A phenylalanine on one strand stood out in this site, an aromatic ring among acidic loops and next to a helix rich in glutamate and aspartate. It belonged to the target, a DUF6894 domain-containing protein from Georhizobium profundi, and the binder was a 124-residue nanobody. Every structure and binding outcome here was predicted by computation, and none was measured.

Target sequence: MSIPMPRYFFDVIDAAGVHRDQEGQLFPTAQAADDEALIALLDIAREDMPKRRGGSLRIDVRNDQDNSIARKFLEVHQDVIEG

Starting nanobody: QVQLVESGGGLVQAGGSLTLSCVASGRTLSDYAMGWFRQAPGKEREFVAAINWSGGITNYADSVKGRFTISRDDAKNTVYLQMNSLKPEETAVYYCAARGGRSNYISPQFFSYWGQGTQVTVSS

This is the structural model for those sequences.
Amino acid sequence: MSIPMPRYFFDVIDAAGVHRDQEGQLFPTAQAADDEALIALLDIAREDMPKRRGGSLRIDVRNDQDNSIARKFLEVHQDVIEG
Amino acid sequence: QVQLVESGGGLVQAGGSLTLSCVASGRTLSDYAMGWFRQAPGKEREFVAAINWSGGITNYADSVKGRFTISRDDAKNTVYLQMNSLKPEETAVYYCAARGGRSNYISPQFFSYWGQGTQVTVSS
């Protein structure tokens, strides 16, 4: 007997707008999905934010009933330091 | 940065099988999640399958689950899509895609690098 795995959706929000996840992915628990959202956020930021010299990135986690269950933010600001 | 070149497409009868390959250059794939997508004429691009950096986590579109298998061979810098029991509606251009990082969430909106595609035609 297998234990059903719920599906979770990670919407990504950046400067270009909202990138809604239509596919989703299975995780054993909401906590597992929540933990993974942080890792995914950091992976995207590592690739993307150096090219833009900062900015903001957000992942909203939804369950299969379309309820938001977690939100992860990253924001990097750059000040020019004048000599 | 990373360049992706798909191959293995062609004409196949319904019920047949085909293996697509995607060879990467410029960077090794050892820190990349990989995916396959497809686009039929007049339709939106559609997720097919993805595999994380280590090969330990896969995700498949419901329409292909049980028939298609994604795999990777990092020594050859190559990702594969084995397609079995092909249906005419699976006729499309198939694209390989890559995303850096080790997240186990491998959804379509996270892929940054794309190949030029390979045509798969499934005849009845």

Numbering runs sequentially along each chain rather than by an antibody scheme. The phenylalanine was the target's F10, with V12 and H19 also on strands, D21 to Q25 in a loop, and E36 to D48 on the helical side. The nanobody engaged them mostly through CDR3, its Y105 and F110 both lying against F10. From the framework, F47 rested on the target's E23 and D62 paired with its R7. Each candidate was built on the working design, the best so far, and compared with it.

The first candidate combined N104G and I106V in CDR3, and the modelled interaction got weaker. N104 had made backbone hydrogen bonds to the target's Q25 and E36, and I106 another to Q25. The mutant had no reliable docking position. Backbone bonds can survive a substitution in principle, so these side chains may have helped shape the loop that presented them.

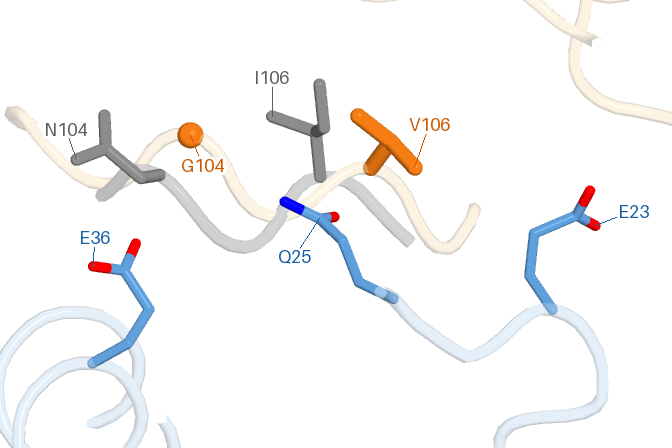
N104G and I106V near E23, Q25 and E36, with old side chains in gray, new ones in orange and target residues in blue. The close-ups each come from a single predicted structure, whose polar contacts are dashed; the discussion ignores those that don't recur across predictions.

S112R, alone in CDR3, left the modelled interaction about the same. The serine had only grazed the target's E47, whereas the arginine formed a salt bridge with D48. An exposed ion pair often gains little over contact with water, which may explain why the starting nanobody remained the working design.

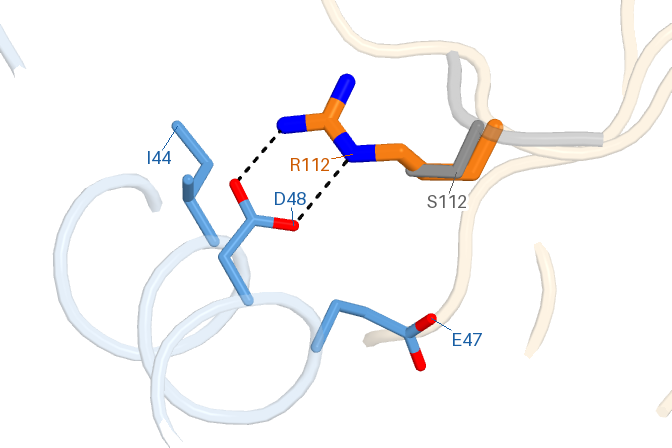
S112R beside the target's I44, E47 and D48.

With I106F, F110Y and S112L in CDR3, the predicted interaction weakened. F106 kept the backbone bond to the target's Q25, L112 leaned on E47, and the nanobody's R99 picked up a salt bridge with D43. But Y110 held only V12 and I44, having lost F10, and the nanobody's Y105 gave up its backbone bond to E36. A hydroxyl may have fitted poorly in that nonpolar patch, though the mutations were not separated.

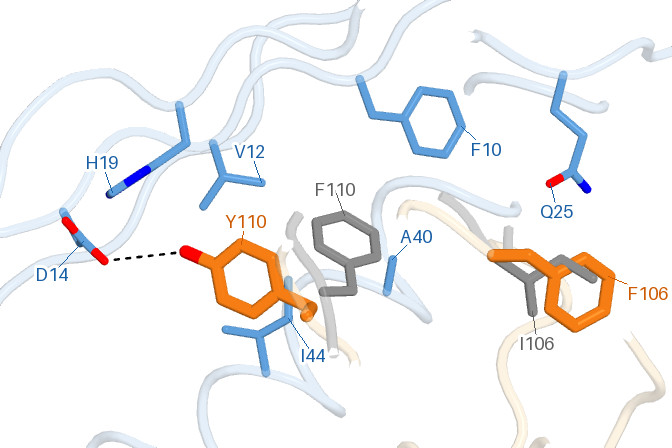
F110Y and I106F with the target's F10, V12, H19, Q25, A40 and I44.

Next came S107R, P108L and Q109R, which also weakened the modelled interaction. This stretch of CDR3 had followed the target's acidic loop, S107 brushing D21 and Q25, P108 resting on E23 and Q109 on D21. Arginines might seem suited to those acids, but the complex could not be placed with confidence. The added bulk may have outweighed any attraction.

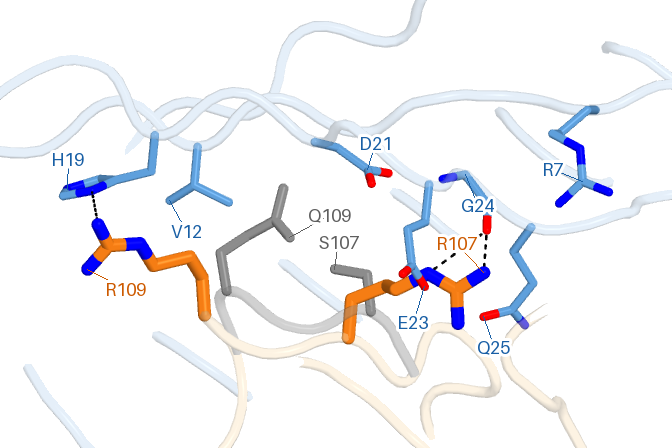
S107R and Q109R near the target's R7, D21, E23 and Q25.

The pair S103D and F110W gave a weaker predicted interaction, with no dependable pose. In CDR3, S103 had hydrogen-bonded to the target's E36, packed against I39 and A40 and made a backbone bond to D43. An aspartate there would face acids on both sides, and a tryptophan might overfill the space F110 had occupied against F10, V12 and I44. Either could have been responsible.

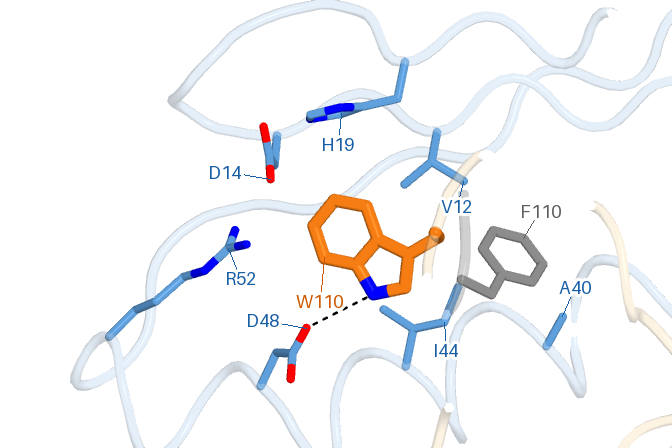
F110W among the target's V12, H19, A40 and I44.

When G101K and S103N were tried in CDR3, the modelled interaction became far weaker. G101 had just skimmed the target's D43, and S103 had sat close against the helix. No convincing arrangement emerged for the mutant. Since neither new residue was acidic, lack of room or a distorted loop seemed likelier than repulsion.

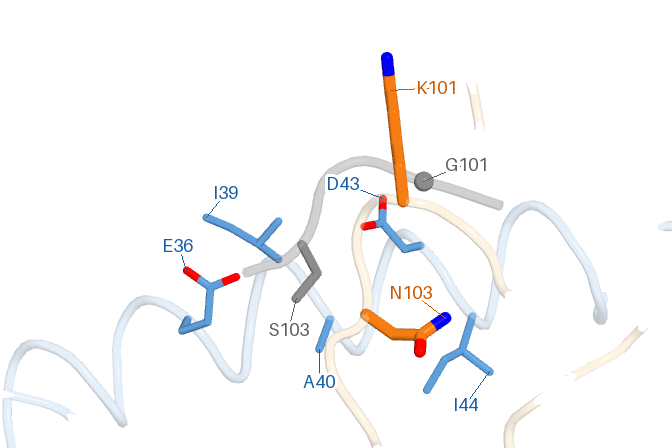
S103N and G101K, laid onto the earlier design's pose, with the target's E36, I39, A40 and D43.

S103A with Y113H, both in CDR3, made the modelled interaction stronger. Alanine gave up the hydrogen bond to the target's E36 but kept the packing on I39 and A40 and the backbone bond to D43, suggesting that smallness mattered more than a hydroxyl. H113 bonded to E47 and lay against it, as the tyrosine had. Meanwhile the nanobody's R99 settled onto I44 and formed salt bridges with E47 and D48. Neither mutation could be credited alone, and both entered the working design.

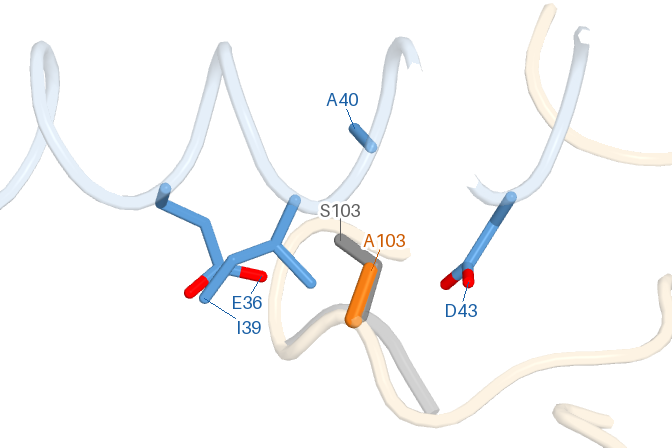
S103A against the target's E36, I39, A40 and D43.

The following candidate carried I57V in CDR2 with P108G and Q109V in CDR3, and the predicted interaction strengthened. Position 57 stayed at the fringe of the target's Q25. Where proline had packed on E23, glycine made a backbone hydrogen bond to it, perhaps helped by its flexibility and free amide. V109 lost the glutamine's hydrogen bond to D21 but added H19 to its packing on V12 and D21, a reasonable setting for a compact nonpolar group. Elsewhere the nanobody's N59 reached Q25 and its D62 regained the salt bridge with R7, while N104 stopped packing on E36. All three mutations were carried forward.

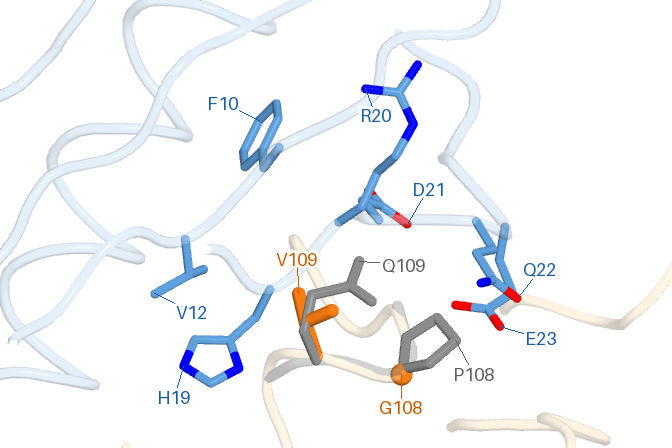
Q109V and P108G with the target's V12, H19, D21 and E23.

Together, S107G, F110I and S112R in CDR3 produced no real change in the modelled interaction. G107 lost the serine's hydrogen bond to the backbone of the target's G24. F110, by now lying on A40, D43 and I44, retained only I44 as an isoleucine. R112 traded the serine's hydrogen bond with E47 for a salt bridge with D48, while the nanobody's R99 left I44 and E47 and paired with D43. The working design stayed as it was.

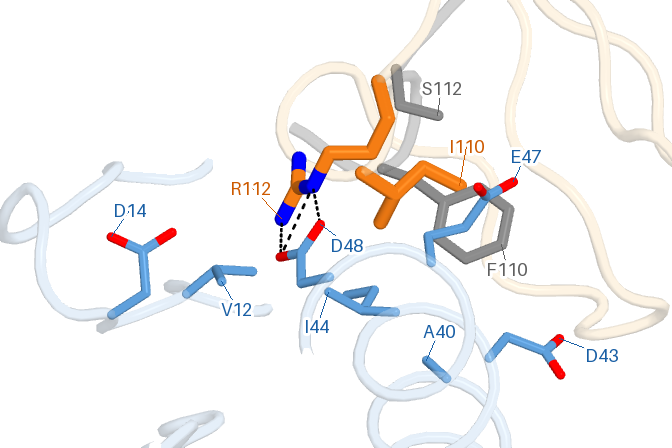
S112R and F110I near the target's A40, D43, I44, E47 and D48.

S107G on its own strengthened the modelled interaction and was kept. The contacts did not explain this, since the bond to the target's G24 disappeared and glycine scarcely reached E23 and Q25. Adjacent glycines at 107 and 108 may have let CDR3 turn with less strain. The result also implied that F110I and S112R, between them, had cancelled this benefit in the previous candidate.

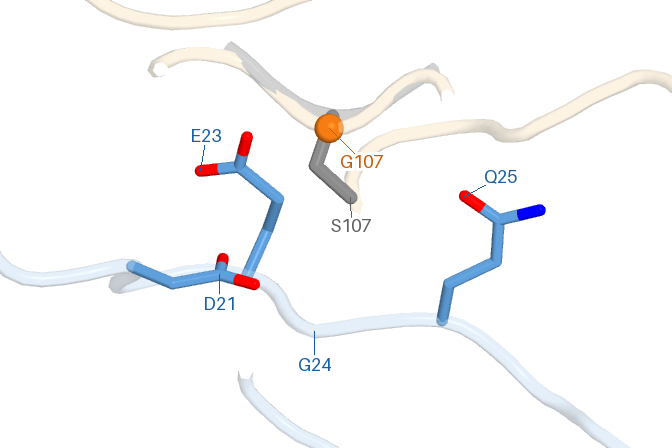
S107G alongside the target's D21, E23, G24 and Q25.

Combining Y32F in CDR1, N59G in CDR2 and G107R in CDR3 left the predicted interaction much weaker. Position 32 remained marginal to the target's E47. G59 lost the asparagine's bond to the G24 backbone and its packing on Q25. R107 gained a salt bridge with E23 and contacts with Q25, but brought its positive charge near the target's R7, and the nanobody's D62 lost its pairing with that residue. G100 and Y105 in CDR3 also let go of E47 and D21, respectively. The new contacts apparently could not offset these losses.

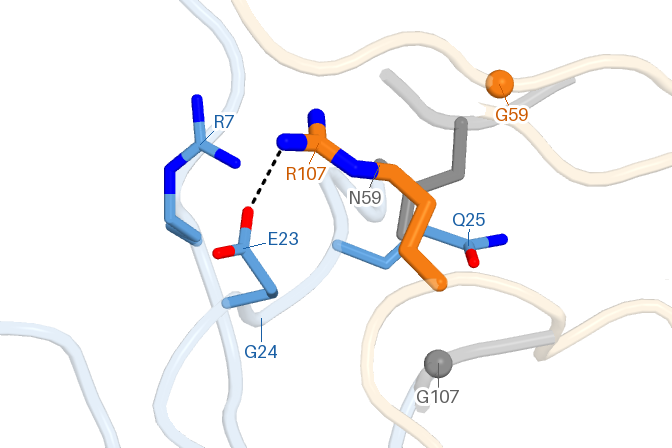
G107R and N59G near the target's R7, E23, G24 and Q25.

For F111M with S112R, both in CDR3, the modelled interaction weakened. Neither residue at 111 made lasting contact with the target. R112 spread over I44, E47 and D48 and paired with D48, but the nanobody's R99 lost its salt bridges to E47 and D48 and turned to D43. The two arginines seemed to compete for the same acids, although an internal effect of the methionine remained possible.

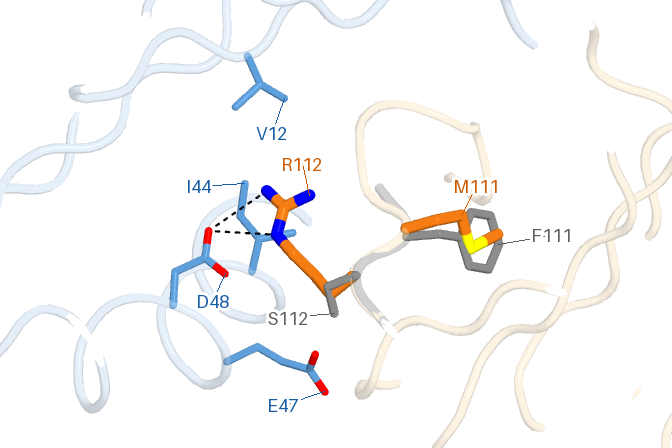
S112R and F111M with the target's V12, I44, E47 and D48.

A much weaker predicted interaction followed N59Q in CDR2 and I106Q in CDR3. Both original residues had held the target's loop, N59 at G24 and Q25, and I106 through a backbone bond to Q25. The mutant found no trustworthy pose. The longer amide at 59 may have overshot its partner, or the isoleucine may have been needed to brace CDR3.

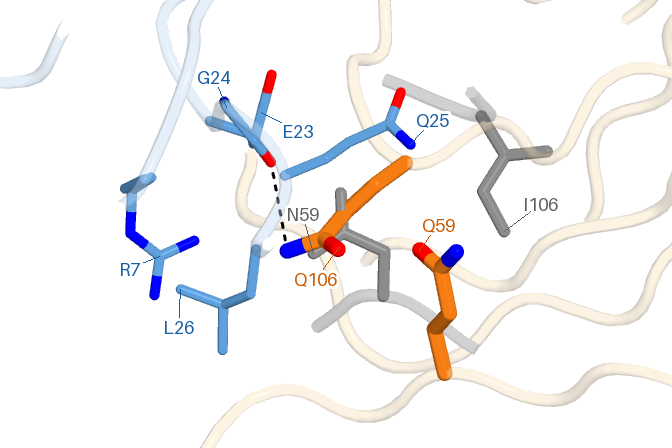
I106Q and N59Q beside the target's E23, G24 and Q25.

R99A, G100D and Y105F were introduced together in CDR3, and the modelled interaction fell sharply, leaving the binding position uncertain. Alanine removed the charge that had paired with the target's E47 and D48. Aspartate put a negative charge where the G100 backbone had bonded to E47. Phenylalanine kept the ring that had packed on F10, D21, Q25, E36 and A40, but lacked the hydroxyl presumably bonding to D21. Each was a plausible cause.

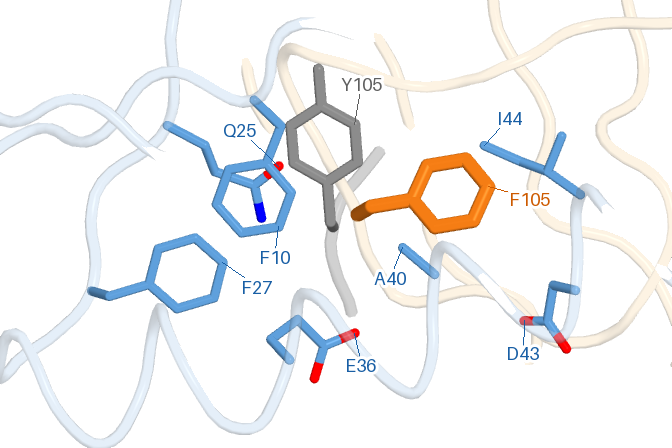
Y105F, laid onto the earlier design's pose, among the target's F10, Q25, F27, E36 and A40.

Pairing S54N in CDR2 with S112R in CDR3 made the predicted interaction weaker. Position 54 had no persistent target contact before or after. R112 again exchanged the serine's bond to E47 for a salt bridge with D48, and the nanobody's R99 abandoned I44, E47 and D48 for D43. Competition would also fit the neutral result of S112R in the starting nanobody, where R99 had no such bridges to lose.

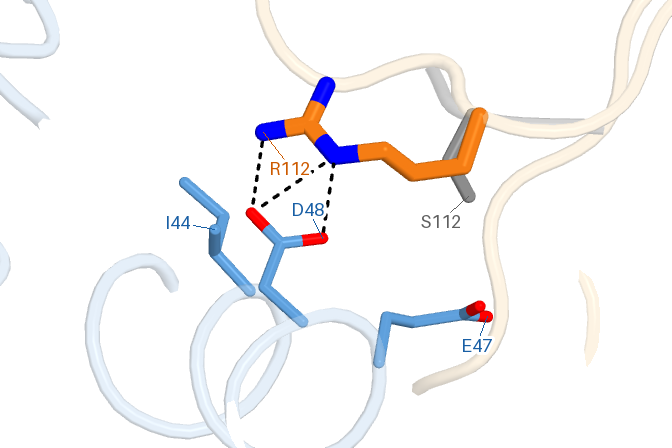
S112R next to the target's I44, E47 and D48.

With G101L, N104K and I106F in CDR3, the modelled interaction was far weaker. G101 had sat at the edge of the target's D43, while N104 and I106 had supplied backbone bonds to Q25, and N104 to E36 as well. No well-defined complex was obtained. Larger side chains may have disturbed this closely fitted segment, but their separate effects were unknown.

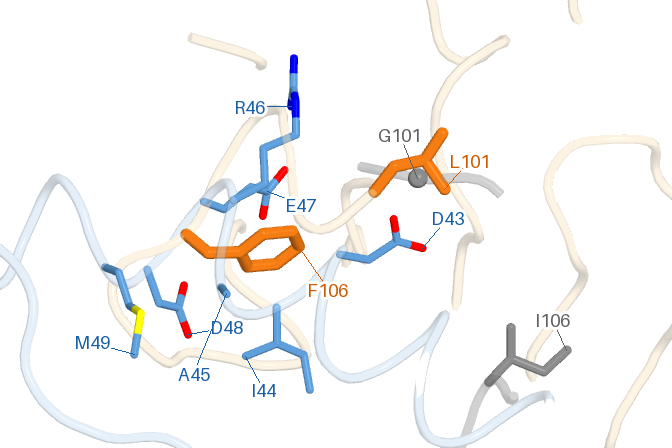
G101L and I106F, laid onto the earlier design's pose, with the target's D43, I44, E47 and D48.

The best design overall was the candidate that added S107G alone, carrying I57V, S103A, S107G, P108G, Q109V and Y113H. Its modelled interaction was far stronger than the starting nanobody's, though the predicted interface was only moderately confident.

Final nanobody: QVQLVESGGGLVQAGGSLTLSCVASGRTLSDYAMGWFRQAPGKEREFVAAINWSGGVTNYADSVKGRFTISRDDAKNTVYLQMNSLKPEETAVYYCAARGGRANYIGGVFFSHWGQGTQVTVSS

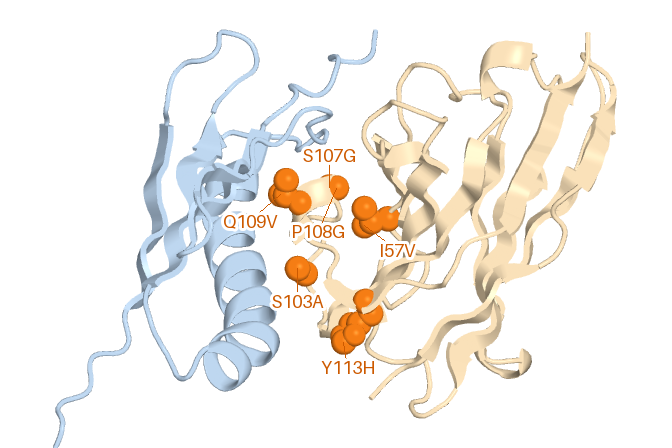
The whole final complex, with the target in pale blue, the nanobody in pale orange and side chains that differ from the start as orange spheres.

For this target, the predictions favored a CDR3 that combined backbone hydrogen bonds to E23, Q25, E36, D43 and E47 with a few well-placed side chains. On the nanobody, these were tyrosine at 105 against the target's F10 and D21, phenylalanine at 110 on the helix around I44, and valine at 109 over V12 and H19. Arginine at 99 served the target's E47 and D48, with serine at 112 and histidine at 113 also bonding to E47. Small residues were preferred at 103, facing I39 and A40, and at 101, 107 and 108. Outside CDR3, the nanobody's N59, F47 and D62 held the target's loops.

The predictions argued against bulk at those small positions, acids facing the acidic helix, arginine at 107 near the target's R7, and a second arginine at 112 competing with the nanobody's R99. They also favored leaving its N104 and I106 alone. Most of these cautions came from combined mutations, and only S107G was shown to strengthen the modelled interaction by itself.